# Reshaping a minibinder against a DUF4065 domain protein

The target is a DUF4065 domain-containing protein from Mycobacteriales.

Target sequence: MASVHDVAAYLVDKFGVLGTMKLEKLAYYSQAWWVARNSVPLFPEHLEAWRMGPVCPELYVCHRRQNFVDSWAWGDVDALTSVEKQHIDAIADVYGAYSGFRLGDMTHQERPWNIAMAKGQNSTIEIEDMRSFFRERDTAGA

Starting binder sequence: MDLEEIIKKIESMDKEEAKKYYSDLFSILMYPNGVKNDEELEIVKKGMKFIASRFGLEYLLNQ

Every structure here, and every gain, loss or tie in binding, is a computational estimate rather than a measurement.

## M30Q

Binder M30, in helix 2, rests against target M21 and Y60. The model says M30Q leaves the interface about as strong as before. Glutamine keeps the Y60 contact but lets go of M21, while binder S23 gains a hydrogen bond to target N67. A flexible side chain of similar length seems acceptable here even when polar. The starting sequence remains the working design.

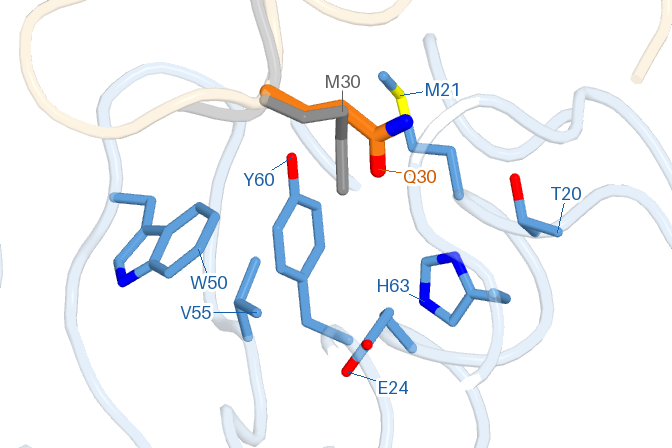
M30Q near target M21 and Y60, with the old side chain gray, the new one orange and target residues blue. These views use one predicted model apiece and draw its polar contacts as dashes; a bond that most other predictions lack is treated as absent in the text.

## L29Y+K45R+N62K

Binder L29 in helix 2 contacts target M52 and F101, K45 in helix 3 contacts M52, and N62 in helix 4 grazes S99. With L29Y+K45R+N62K, the binder is predicted to hold the target more firmly, and this mutant becomes the working design.

The tyrosine also reaches target M21. The arginine lies against target F101 and forms a salt bridge with D105, while K62 stays peripheral. Broader hydrophobic coverage and a new charge pair plausibly outweigh the loop contacts lost by binder P32 and V35, though no single substitution can take the credit.

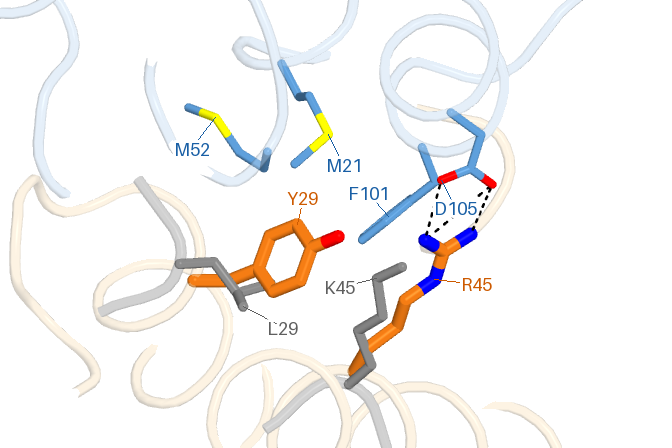
L29Y and K45R with target M21, M52, F101 and D105.

## F26H+L41M

Binder F26 in helix 2 sits against target M21 and N67, and L41 in helix 3 against R51. Predicted engagement of the target by the F26H+L41M mutant intensifies, so both substitutions join the working design.

Histidine keeps the same neighbors while offering a polar ring to the asparagine. Methionine extends to target M52 as well as R51. Either a better polar match or the longer reach could be responsible.

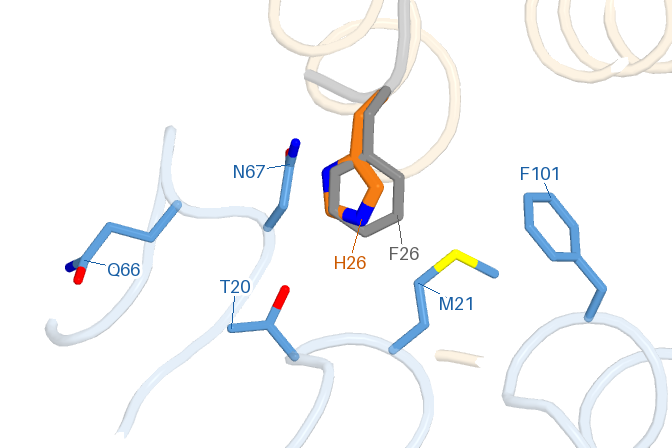
F26H beside target M21 and N67.

## M48V+L60A

Binder M48 in helix 3 leans on target F101, and L60 in helix 4 on F68. Our model estimates that M48V+L60A greatly diminishes binding, and the pair is dropped.

The mutant cannot be placed reliably on the target, so its contacts are unknown. Both substitutions shorten a hydrophobic side chain facing a phenylalanine, which may leave gaps at the interface or loosen the binder's own fold.

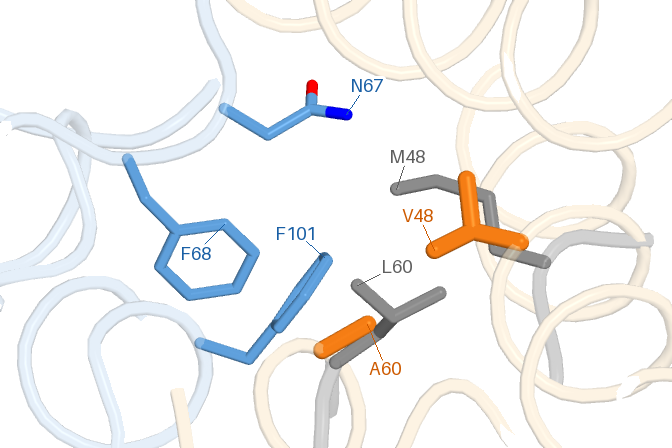
L60A and M48V with target F68 and F101.

## S27A

Binder S27, in helix 2, only skims target R65. Introduce S27A and the prediction is no real shift in binding. Alanine settles against R65, and binder D24 forms a salt bridge with that arginine. These additions apparently count for little, and the working design keeps serine.

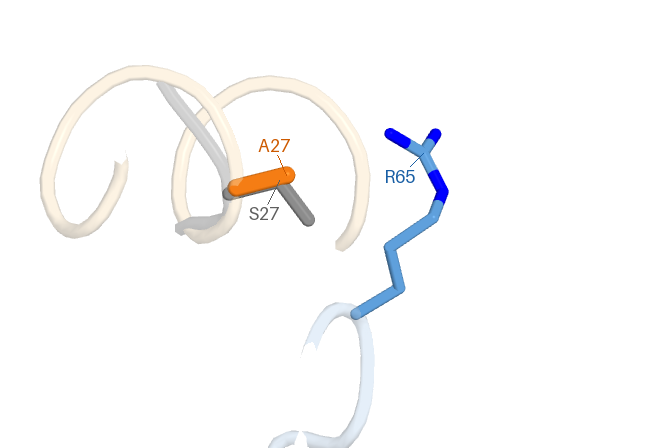
S27A next to target R65.

## L60M

Binder L60 lies against target F68. For the L60M mutant, the interface is expected to bind no differently. Methionine preserves the contact, suggesting that the ring accepts either of these similarly sized hydrophobic partners. Leucine stays.

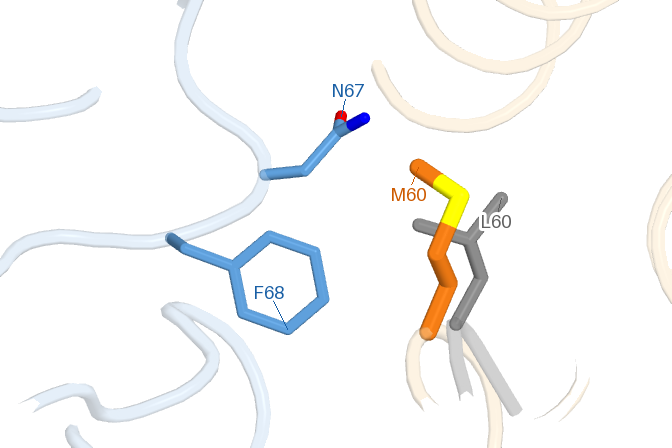
L60M near target N67 and F68.

## S12K+Y29L+R45K

Binder S12, in helix 1, has no lasting contact with the target. Y29 covers target M21, M52 and F101, and R45 meets F101 and D105. The model says S12K+Y29L+R45K weakens the interface, so the working design is unchanged.

L29 and K45 keep the same partners, salt bridge included, and K12 remains out of contact. Elsewhere, binder M30 loses target M52 and binder Q63 loses target G19. Tyrosine and arginine may fill this surface more fully than their replacements, but the contacts explain the decline only in part.

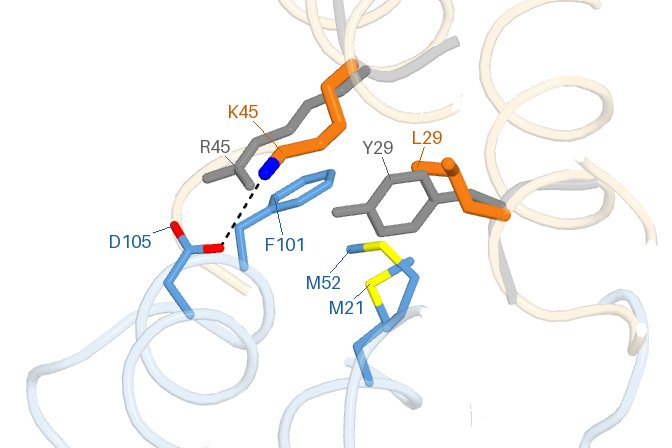
Y29L and R45K with target M21, M52, F101 and D105.

## Y31A

Binder Y31, in the loop after helix 2, presses against target Y60. With Y31A, the binder is predicted to hold the target far more firmly, and this mutant becomes the working design.

Alanine merely brushes target W50 and Y60, and binder M30 and Q63 give up contacts with target Y60 and G19, respectively. However, the backbone of binder P32 now hydrogen-bonds to target N122, and so does N33. The bulky tyrosine probably kept the loop from seating. A residue can touch the target and still cost more than it contributes.

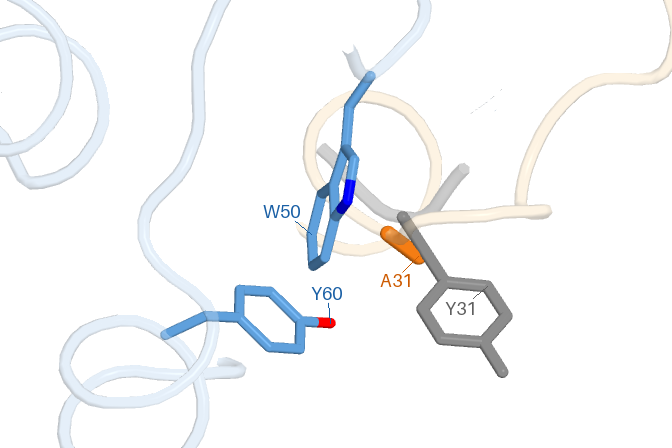
Y31A beside target W50 and Y60.

## Y22Q+V35I+R45F

Binder Y22 in helix 2 rests on target N67, loop residue V35 grazes R51, and R45 lies along F101 while pairing with D105. Predicted engagement of the target by the Y22Q+V35I+R45F mutant wanes sharply, and it is set aside.

Glutamine hydrogen-bonds to N67, isoleucine makes fuller contact with R51, and phenylalanine stays against F101, which binder L61 now also reaches. But the D105 salt bridge disappears, as does the hydrogen bond from binder N33 to target Q121. Leaving the aspartate without its positive partner is a likely cost, although the other substitutions may share the blame.

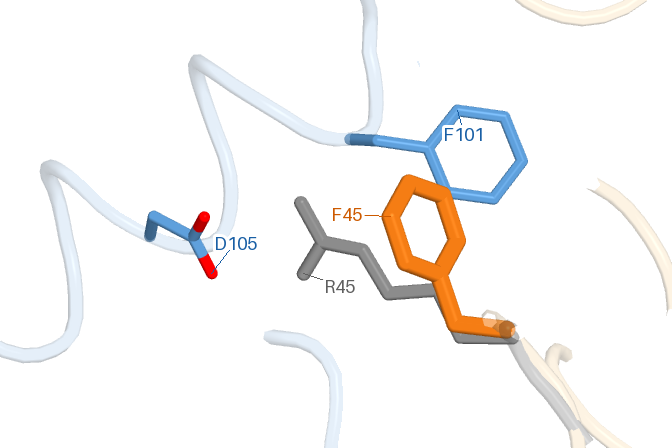
R45F with target F101 and D105.

## H26S+Y29L

In the working design, binder H26 both lies against and hydrogen-bonds to target N67, while Y29 spans M21, M52 and F101. Our model estimates that H26S+Y29L diminishes binding, so neither substitution is kept.

Serine retains the hydrogen bond without the ring's snug contact, and leucine no longer reaches M21. Binder Y22 and M30 lose target N67 and M52, respectively, though binder V35 and R45 pick up contacts. This decline, like the earlier one involving Y29L, suggests that helix 2 benefits from rings at these sites.

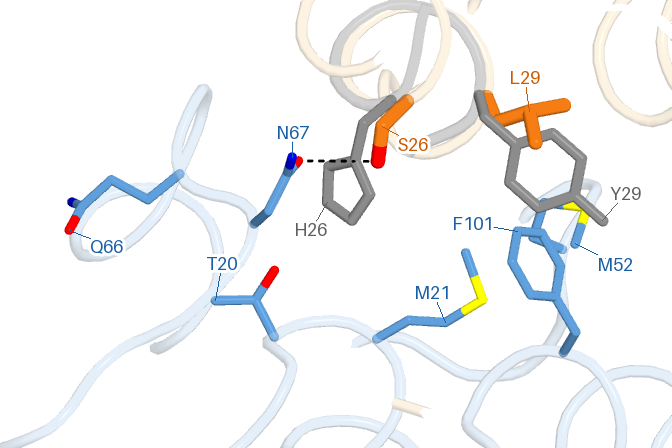
Y29L and H26S with target M21, M52, N67 and F101.

## K36E+Y59F

Binder loop residue K36 makes a backbone hydrogen bond to target R51, while Y59 in helix 4 has no persistent partner on the target. Introduce K36E+Y59F and predicted binding hardly moves.

The hydrogen bond survives the charge reversal, as suits an interaction made through the main chain, and F59 only brushes target F68. The working design stays as it is.

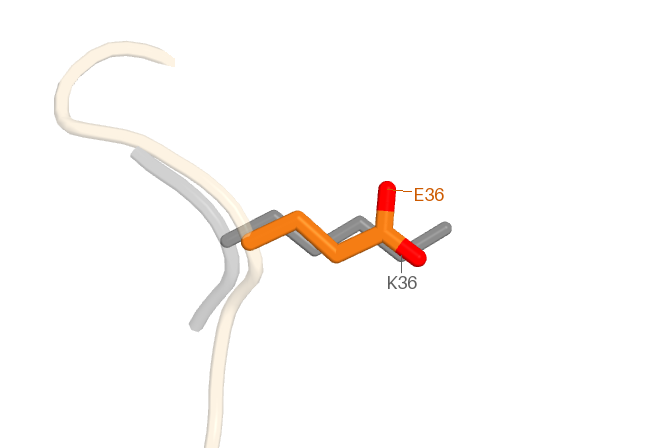
K36E, with no target residue close enough to be drawn.

## M30Y

Binder M30 now nestles against target M21 and M52. For the M30Y mutant, the interface is expected to bind far worse, and methionine is retained.

Tyrosine touches the same methionines, and the visible loss is the contact between binder Y22 and target N67, which seems too small to explain the result. Since glutamine was tolerated in the starting design, the likely trouble is a broad, rigid ring in a space suited to a slender chain.

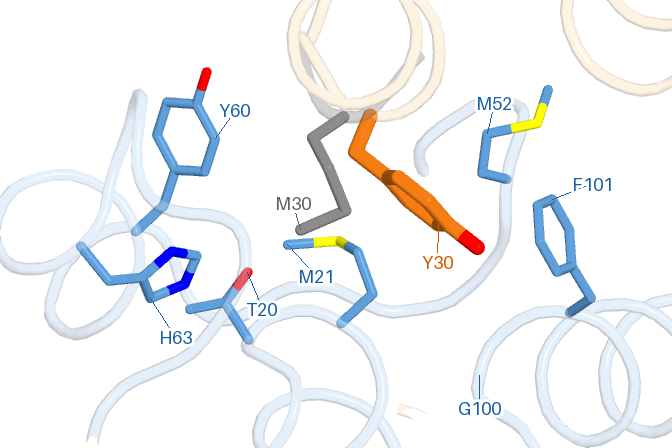
M30Y among target M21, M52, Y60 and F101.

## E5K+S27A

Binder E5, in helix 1, makes no sustained contact with the target, and S27 skims target R65. The model says E5K+S27A leaves the interface about as strong as it was. K5 is likewise out of contact, and alanine again settles against R65 to no evident benefit. Neither is carried forward.

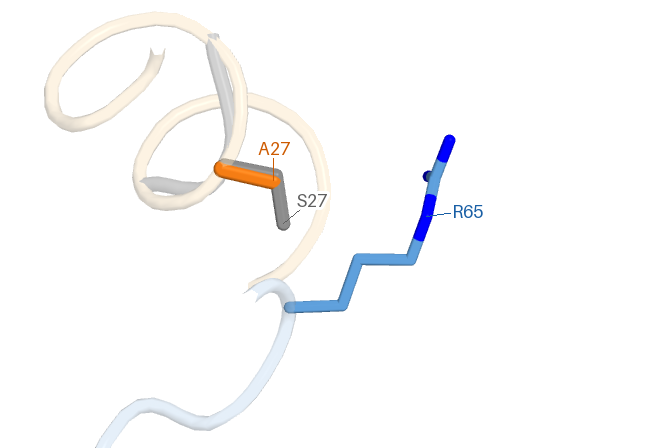
S27A beside target R65.

## S23A+N33D+K36R

Binder S23 in helix 2 lightly touches target R65 and N67. In the loop, N33 hydrogen-bonds to target Q121 and N122, and K36 bonds through its backbone to R51. With S23A+N33D+K36R, the binder is predicted to hold the target far less firmly, and the mutant is discarded.

R36 keeps the backbone bond and A23 still grazes N67, but D33 loses asparagine's hydrogen bonds. Binder P32 slips from target Y60 and Q121, and H26 loses its bond to N67. New contacts by binder D24, M30 and Y59 evidently do not compensate. N33D is the leading suspect, though untested alone, because aspartate's side chain cannot donate hydrogen bonds as an amide can.

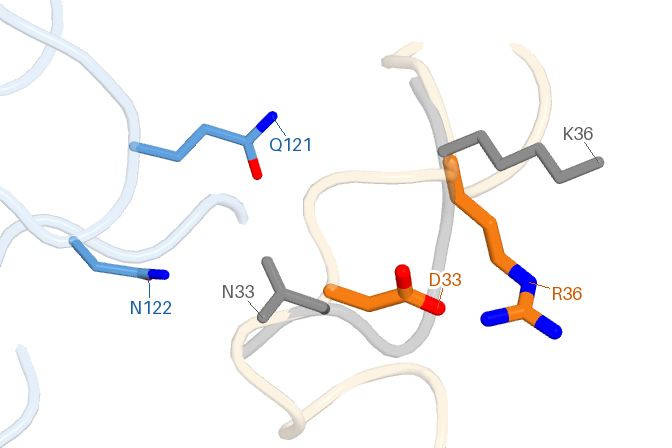
N33D and K36R, with target Q121 and N122.

## L61A

Binder L61, in helix 4, sits at the fringe of target S99 and F101. Predicted engagement of the target by the L61A mutant persists essentially unchanged. Alanine makes the same glancing contacts, so leucine's bulk seems to add little here. The working design keeps L61.

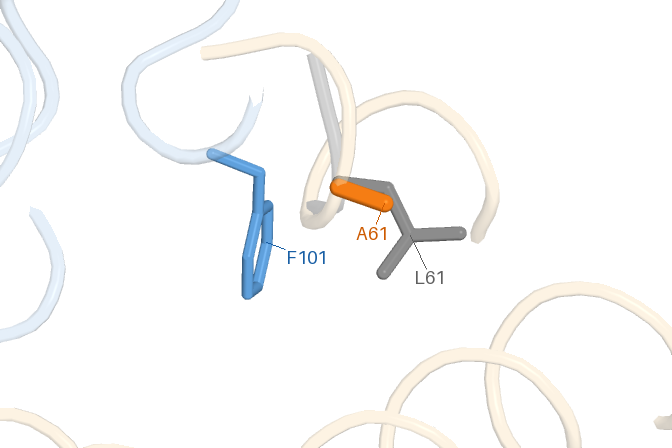
L61A near target F101.

## P32M

Binder P32 tucks against target W50 and Y60, and its backbone hydrogen-bonds to Q121 and N122. Our model estimates that P32M severely diminishes binding, so proline stays.

No dependable bound arrangement emerges for this mutant. Proline's compact ring probably both fits the aromatic pair and holds the loop in shape for hydrogen bonding, roles that a long, flexible methionine would fill poorly.

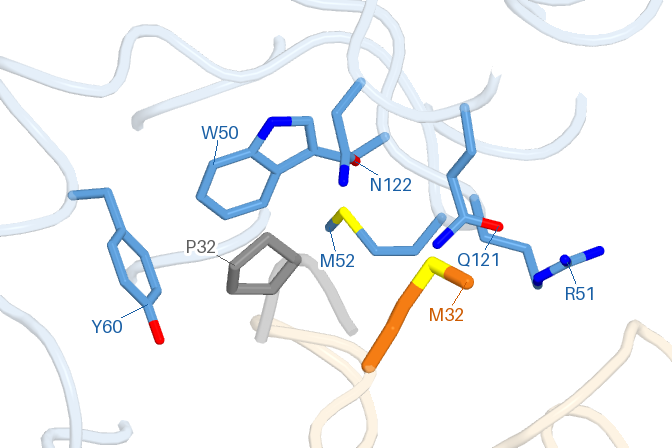
P32M laid onto the earlier design's pose, with target W50, Y60, Q121 and N122.

## Y29F+A31S+P32L

Binder Y29 contacts target M21, M52 and F101, A31 brushes W50 and Y60, and P32 sits against those same rings while bonding to Q121 and N122. Introduce Y29F+A31S+P32L and what you get is a steep predicted decline in binding. The working design stands.

Again the binder's position is too uncertain to read contacts from. Losing proline could suffice, given P32M, so this mutant says little about F29 or S31 individually.

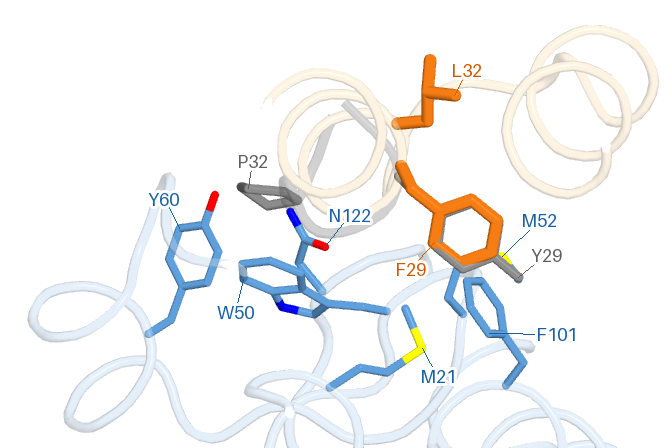
Y29F and P32L with target M21, W50, M52, Y60 and F101.

## The resulting design and what the target favors

The best design carries F26H+L29Y+Y31A+L41M+K45R+N62K. It is predicted to bind far better than the starting sequence, and its interface is modelled with confidence.

Final binder sequence: MDLEEIIKKIESMDKEEAKKYYSDLHSIYMAPNGVKNDEEMEIVRKGMKFIASRFGLEYLLKQ

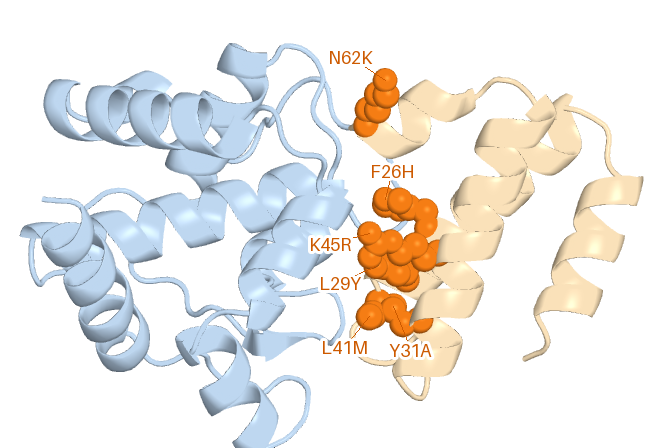
The whole final complex, with the target pale blue, the binder pale orange and side chains that differ from the start as orange spheres.

The predictions favor a compact, well-seated loop after helix 2: a small alanine at binder position 31, proline at 32 against target W50 and Y60, and asparagine at 33 to bond with target Q121 and N122. The evidence at 31 and 32 comes from single substitutions and is the clearest.

Over target M21, M52 and F101, they favor tyrosine at binder position 29, with a slender, flexible neighbor at 30. Binder Y22 and H26 supply rings beside target N67. Target R51 is held by the backbone at binder position 36, a salt bridge from D38 and the side chain of M41. A long, positive residue at 45, preferably arginine, serves target F101 and D105, while sizeable hydrophobic residues at 48 and 60 cover target F101 and F68, the latter helped by binder Q63. These preferences rest largely on grouped substitutions or modelled contacts and are less certain.

The predictions argue against tyrosine at binder position 30 or 31 and against replacing P32. More tentatively, they disfavor aspartate at 33, losing the charge at 45, and shortening 48 and 60 together. The substitutions tried at binder positions 5, 27, 59 and 61 offer little either way.